User: Which surface does this nanobody cover on its target, a cupin type-2 domain-containing protein?

Target: MHAARFSGQPCLNSGALKSRRRTTFPVEFKVSMNLKIEKWDSRTLGELSRRAMLDKLQREGYNTTVYTFGPGTSFGDHSHPVDKKDAILGGRFLFRMGGEEVILEPGDQLEVPKGKTHYAECVGSEPVTFVDASKQSIL

Starting nanobody: DVQLQASGGGSVQAGGSLRLSCVASQNILSFLQMGWYRQVPGSQRERVALIYKGETYPAGSVEGRFTISRDNAKNSIYLQMNNLKPEDSAVYYCRALSDNSYWGQGTQVTVSS

Folding the sequences together gives this model.
């Protein structure tokens, strides 16, 4: 059993709104029925950058917070009462949910449904920088 | 359907070595990632080592001792396990990821002191 030992803030933002249906093609990959990953489409969105990713997620209605964690940081099995997205800006973020496990790379945007138990870990030799995006009803 | 055939398990004394093999039924270049996992009865399956876009990601507990590799011509990945310890005893599974996650049947590794 891989319970969290790190007391960091693995999913800090809360929000109420579901993520929108993805419309970006052809770079979108669905890894499995349990993992829905959108790739960064530079032809539509321009070069990947923190500003560009934040702008995209905010246009989709998310509250966003950027985190950076060093290699080996892990976030044990947990869930949230809100729909979220984790969007990678740097490093390699290993993610496990619904029995599926995948490494996310910069530009990848993973949907995390409310109530779904998941695990995450910073792998490789570089720090992971990601956007923790959650829907929040302010409209 | 993707089929994965794992082999190479067995019994070995502590400090010894084993090499696991996993042969895929299709071209392994079509997978997003592949890797090895292990499971001790009563525990969750844990990552041992992954290979992703030519880069390797060993778990901390095996770093420096286990090496994942792949041979595209043989549609195979391998796990070279050196300096084996009793805590490495487990059933080892290979996994390939594409549109779904595909798992091989396990191969038992038993390390005795």
């Amino acid at each position: 059993m891989h319970a969290a030992r790190f007391s960091g803030q693995p999913c800090l933002n809360s929000g109420a709104l579901k993520s929108r249906r993805r419309t970006t093609f052809p770079v979108e990959f669905k890894v499995s029925m349990n993992l829905k990953i959108e790739k960064w489409d530079s032809r539509t969105l321009g070069e990947l950058s923190r500003r560009a990713m934040l702008d995209k997620l905010q246009r989709e209605g998310y509250n966003t917070t950027v985190y950076t964690f060093g290699p080996g940081t892990s976030f044990g099995d947990h869930s949230h009462p809100v729909d979220k997205k984790d969007a990678i800006l740097g490093g390699r973020f290993l993610f496990r949910m619904g029995g599926e496990e995948v490494i996310l790379e910069p530009g990848d945007q993973l949907e995390v449904p409310k109530g779904k138990t998941h695990y995450a870990e910073c792998v490789g030799s570089e720090p992971v920088t990601f956007v923790d995006a959650s829907k929040q009803s302010i409209l | 359907d993707v089929q994965l055939q794992a082999s190479g398990g067995g019994s070995v004394q502590a400090g010894g070595s084993l090499r696991l093999s996993c042969v895929a039924s299709q071209n392994i270049l079509s997978f997003l990632q592949m890797g090895w996992y292990r499971q001790v009865p009563g525990s969750q399956r844990e990552r041992v080592a992954l290979i992703y876009k030519g880069e390797t990601y060993p778990a901390g507990s095996v770093e420096g001792r286990f090496t994942i590799s792949r041979d595209n011509a043989k549609n195979s990945i391998y796990l070279q396990m050196n300096n084996l310890k009793p805590e490495d005893s487990a059933v080892y599974y290979c996994r390939a990821l594409s549109d779904n996650s595909y798992w091989g049947q396990g191969t038992q590794v038993t390390v005795s002191s």

Expert: It covers the target's strand from Glu100 to Ile103, along with nearby Arg92, Leu94, Glu105, Glu121, Val123 and Gly124. All structures and changes in binding here are computed, not measured. Numbering runs sequentially along each chain, not by an antibody scheme.

User: Each round alters the parent sequence, the best binder so far. First come Leu32 to Arg in CDR1 and Lys53 to Arg in CDR2. Leu32 has no steady contact, and Lys53 salt-bridges the target's Glu105. How does this change affinity?

Expert: It probably raises it, so both swaps carry forward. Arg53 keeps that bridge, while Arg32 pairs with the target's Asp108 and hydrogen-bonds to its Ile103 backbone. The pose shifts, and binder residues 101 to 103 engage the target's Phe29 to Val31 strand. The added contacts plausibly outweigh both arginines' closeness to the target's Lys39, though neither swap is tested alone here.

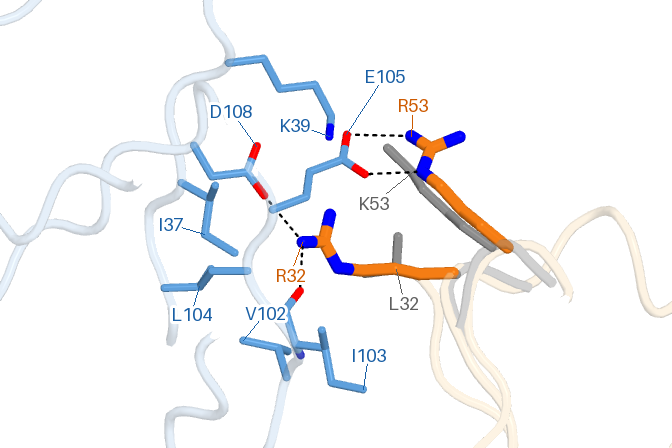
Leu32 to Arg and Lys53 to Arg near the target's Lys39, Ile103, Glu105 and Asp108, with old side chains gray, new ones orange and target residues blue. In every panel, a dashed line is a polar contact in that particular model; the text follows the consensus of the predictions, so the two can differ.

User: In CDR2, Glu55 bridges the target's Arg92, and Tyr57 lies against its Arg92, Ile103, Val123 and Gly124. Would Glu55 to Asp with Tyr57 to Ile be a gain or a loss?

Expert: A predicted loss, so the parent stays. Asp55 keeps the bridge, but Ile57 reaches only the target's Val123, suggesting that the broad ring is missed.

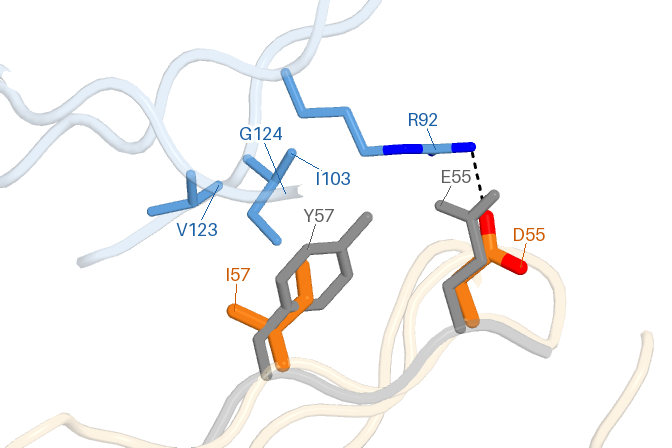
Glu55 to Asp and Tyr57 to Ile beside the target's Arg92, Ile103, Val123 and Gly124.

User: Tyr102 in CDR3 rests on the target's Lys30. Does Tyr102 to Glu damage the interface?

Expert: Yes, predicted binding suffers. The binder sits differently, and Glu102 finds no lasting partner. Opposite charge apparently cannot replace a ring lying against the lysine.

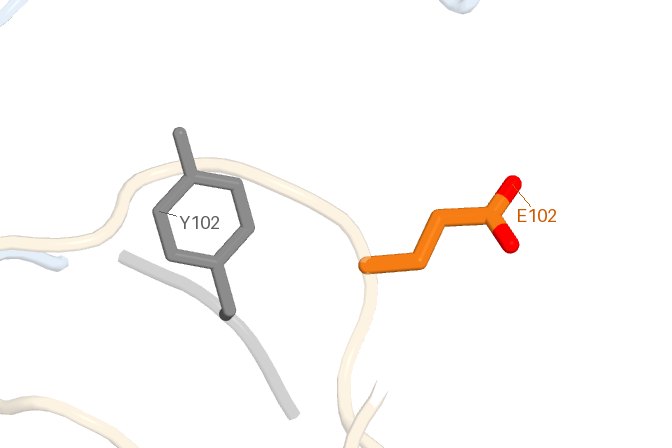
Tyr102 to Glu, with no target residue near enough to draw.

User: Ser101 in CDR3 touches the target's Val31, and their backbones hydrogen-bond. Is the Ser101 to Thr variant a gain or a loss?

Expert: Seemingly neither; the prediction is a wash, and serine stays. Thr101 adds a hydrogen bond to the target's Glu100 and preserves the backbone bond, which may matter more.

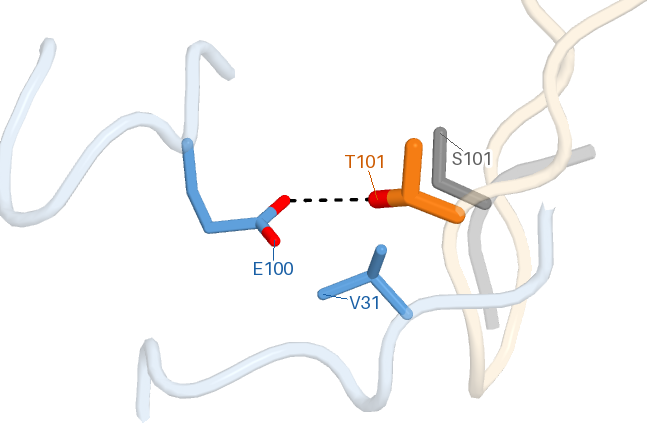
Ser101 to Thr beside the target's Val31 and Glu100.

User: How do Arg53 to Val and Tyr57 to Glu change affinity? The arginine bridges the target's Glu105, and the tyrosine covers the patch around its Val123.

Expert: They probably lower it sharply. No reliable pose emerges, so I can only infer that losing a salt bridge while putting charge on a largely nonpolar patch is costly.

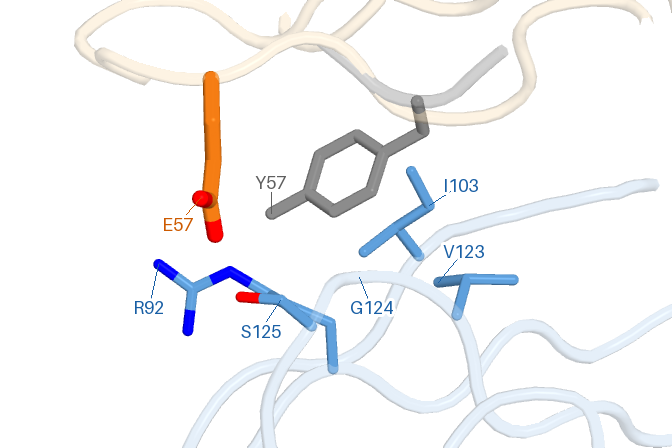
Tyr57 to Glu, laid onto the parent's pose near the target's Arg92, Ile103 and Val123.

User: Tyr52 in CDR2 touches the target's Ile103 and hydrogen-bonds to its Glu105, while Ser101 pairs with its Val31. Would Tyr52 to Glu with Ser101 to Gly be a gain or a loss?

Expert: A large predicted loss, with no trustworthy pose. Glu52 might repel the target's Glu105, and glycine might loosen CDR3.

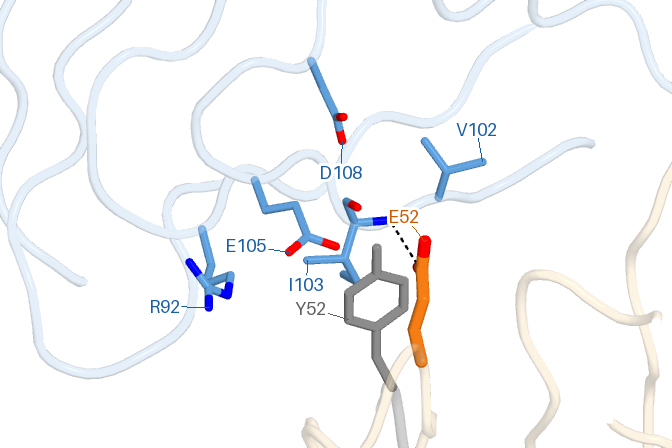
Tyr52 to Glu near the target's Arg92, Ile103 and Glu105.

User: Do Glu55 to Tyr and Asp99 to Asn damage the interface? Glu55 pairs with the target's Arg92, and Asp99 in CDR3 only grazes its Met33.

Expert: Yes, binding likely suffers badly. Tyr55 makes no stable contact, while Asn99 still just brushes that methionine. The missing salt bridge is the likelier cause.

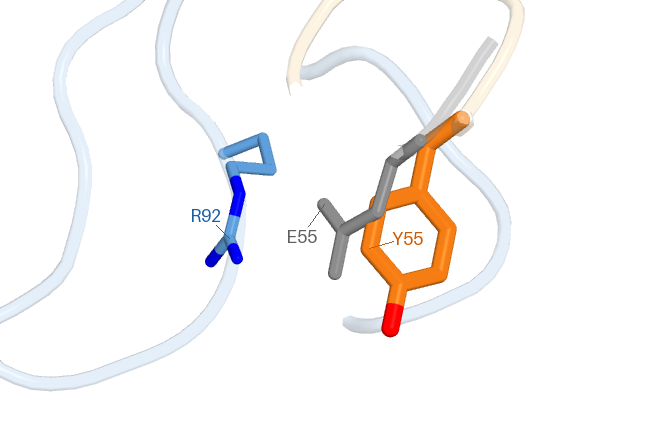
Glu55 to Tyr beside the target's Arg92.

User: Leu50 in CDR2 sits on the target's Ile103, and Tyr102 on its Lys30. Is the variant with Leu50 to Trp and Tyr102 to Phe a gain or a loss?

Expert: Seemingly a heavy loss in predicted binding. Trp50 adds contact with the target's Leu94 and Glu101, but the pose moves, Phe102 leaves the lysine, and framework Arg47 loses its bridge to the target's Glu121. Tryptophan may be too bulky here.

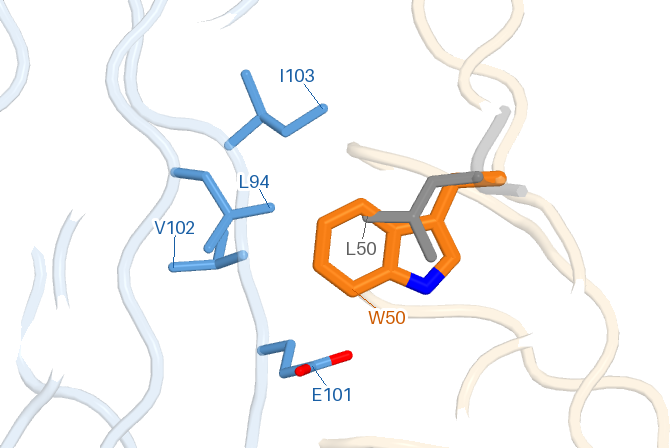
Leu50 to Trp among the target's Leu94, Glu101 and Ile103.

User: Arg95 in CDR3 bridges the target's Glu100 and bonds to its Glu101 backbone. How does Arg95 to His change affinity?

Expert: It probably raises it, and the swap joins the parent sequence. His95 hardly reaches the target's Glu100. In the shifted pose, binder Arg32 meets the target's Ile37 and binder Leu50 its Glu101, but other contacts go, so the gain has no clear explanation.

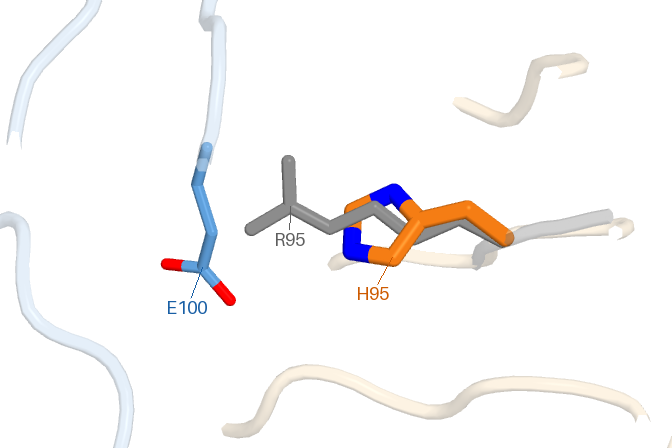
Arg95 to His near the target's Glu100.

User: Arg32 now touches the target's Ile37 and Val102, besides bonding to its Asp108 and Ile103 backbone. Would Arg32 to Ile be a gain or a loss?

Expert: An expected loss, so arginine stays. The binder shifts and Ile32 holds nothing steadily, presumably because a short, nonpolar side chain cannot make those bonds.

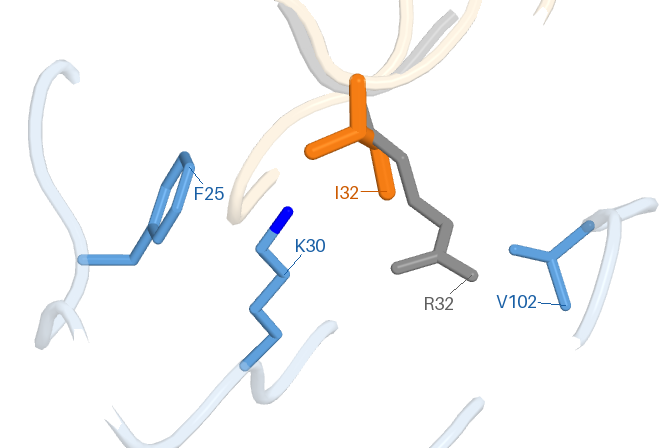
Arg32 to Ile, with the target's Phe25, Lys30 and Val102.

User: Leu50 contacts the target's Glu101 and Ile103, and Tyr57 its Ile103 and Val123. Do Leu50 to Asn and Tyr57 to Phe damage the interface?

Expert: Yes, predicted binding suffers greatly, and the pose is uncertain. Asparagine may suit the target's nonpolar Ile103 poorly, though the lost tyrosine hydroxyl could also matter.

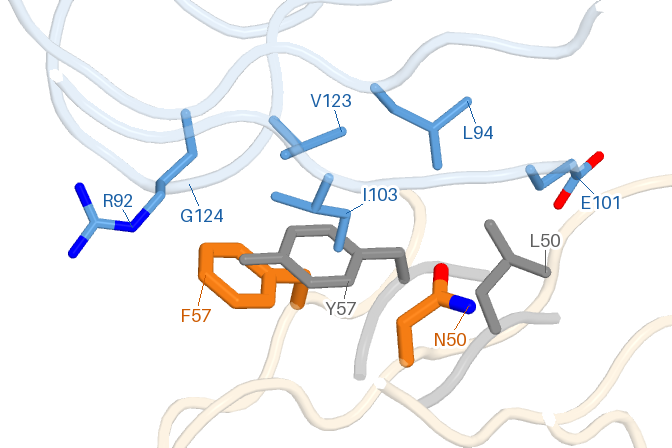
Leu50 to Asn and Tyr57 to Phe around the target's Leu94, Ile103 and Val123.

User: Back at Arg32, bonded to the target's Asp108 and Ile103 backbone, is the Arg32 to Lys variant a gain or a loss?

Expert: Seemingly a large loss, as modelled. Lys32 keeps no steady contact, so charge alone looks insufficient. Arginine's longer reach and multiple hydrogen-bond donors may let it hold both partners.

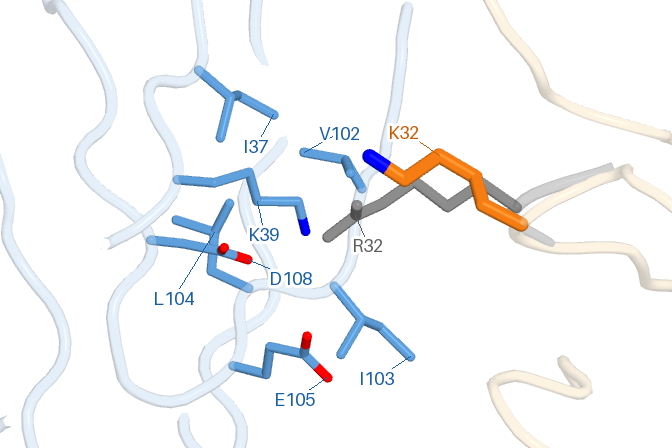
Arg32 to Lys near the target's Lys39, Ile103 and Asp108.

User: In CDR3, Leu97 touches the target's Val102, and Ser101 bonds to its Val31 backbone and Glu100. How do Leu97 to Ile and Ser101 to Gln change affinity?

Expert: They probably raise it, and both are kept. Both new side chains lie against the target's Met33, Gln101 retains the backbone bond, and binder Arg47 regains the target's Glu121. Covering the methionine plausibly helps, though the credit cannot be divided.

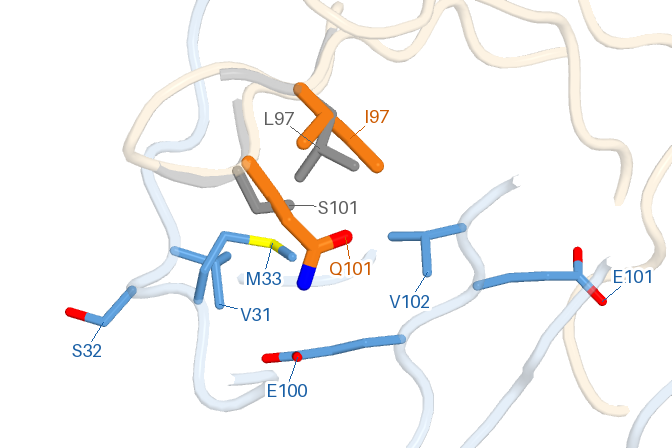
Leu97 to Ile and Ser101 to Gln near the target's Val31, Met33 and Val102.

User: With Leu50 on the target's Ile103 and Tyr102 on its Lys30, would Leu50 to Phe with Tyr102 to Trp be a gain or a loss?

Expert: A large predicted loss. Both contacts survive and Phe50 adds the target's Leu94, but the pose shifts and binder Arg47 again loses the target's Glu121. As with Trp50, crowding is a possible cause.

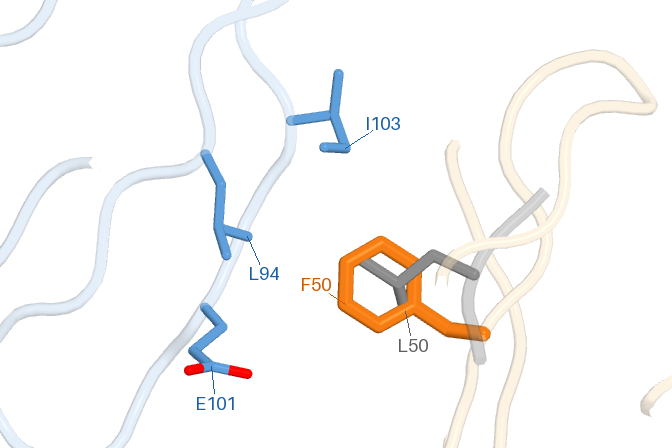
Leu50 to Phe beside the target's Leu94, Glu101 and Ile103.

User: Gln33 in CDR1 bonds to the target's backbone at Glu101 and Ile103, and Leu50 rests on that isoleucine. Do Gln33 to His and Leu50 to Met damage the interface?

Expert: Yes, binding likely suffers severely, and no dependable pose appears. Histidine may fail to reproduce glutamine's two backbone bonds, but methionine could share the blame.

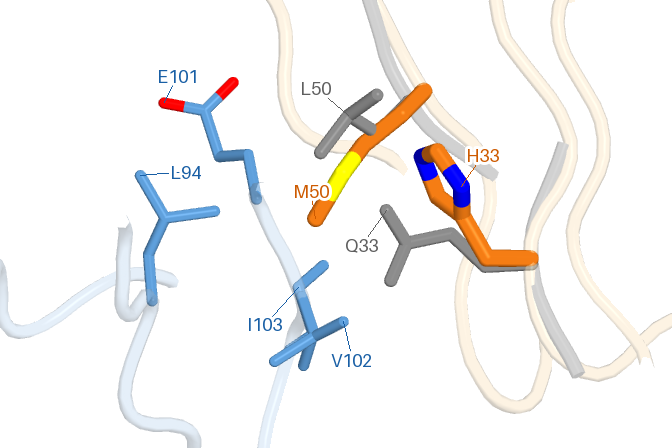
Gln33 to His and Leu50 to Met, laid onto the parent's pose near the target's Glu101 to Ile103.

User: Ile97 leans on the target's Met33. Is the Ile97 to Ser variant a gain or a loss?

Expert: Seemingly a large loss in computed binding. Ser97 loses steady contact and the pose shifts, suggesting a need for nonpolar bulk here.

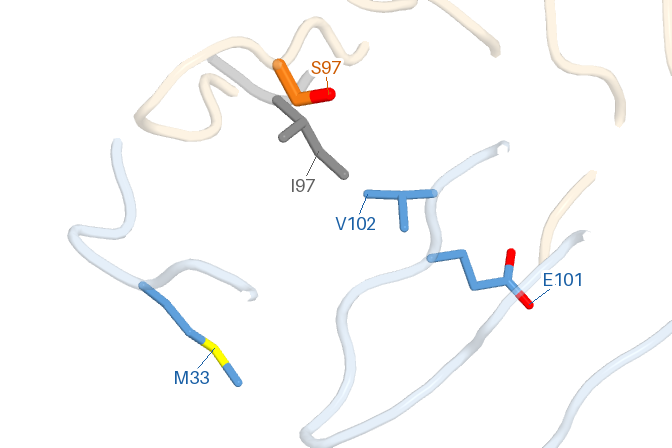
Ile97 to Ser near the target's Met33 and Val102.

User: Which design is best overall?

Expert: The one combining Leu32 to Arg, Lys53 to Arg, Arg95 to His, Leu97 to Ile and Ser101 to Gln. It is predicted to bind far better than the starting nanobody, with a confidently modelled interface.

Final sequence: DVQLQASGGGSVQAGGSLRLSCVASQNILSFRQMGWYRQVPGSQRERVALIYRGETYPAGSVEGRFTISRDNAKNSIYLQMNNLKPEDSAVYYCHAISDNQYWGQGTQVTVSS

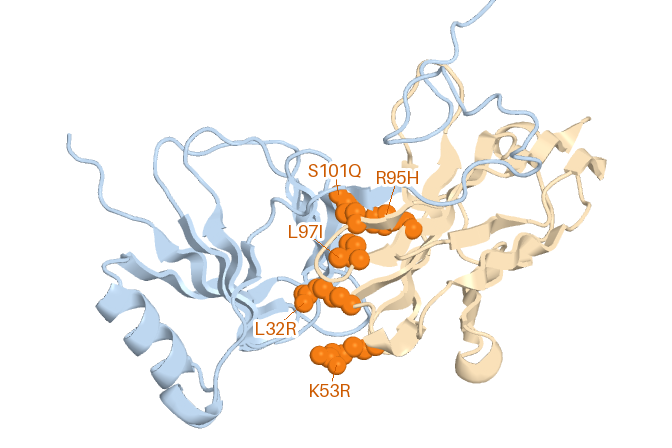
The final complex, with the target pale blue, the binder pale orange and the changed side chains as orange spheres.

User: What does this target want from a binder?

Expert: Single swaps show the predictions favoring Arg32 for the target's Asp108 and Ile103 backbone, nonpolar Ile97 against its Met33, Tyr102 on its Lys30, and histidine over arginine at binder position 95.

Paired swaps suggest, less firmly, keeping Gln33 on the target's strand backbone, and Leu50, Tyr52 and Tyr57 around its Ile103. They also favor a positive residue at binder position 53 for the target's Glu105, an acidic one at 55 for its Arg92, and Gln101 against its Val31 and Met33.

In the binder, the predictions argue against lysine or isoleucine at 32, serine at 97, glutamate replacing these tyrosines and, tentatively, large rings at 50.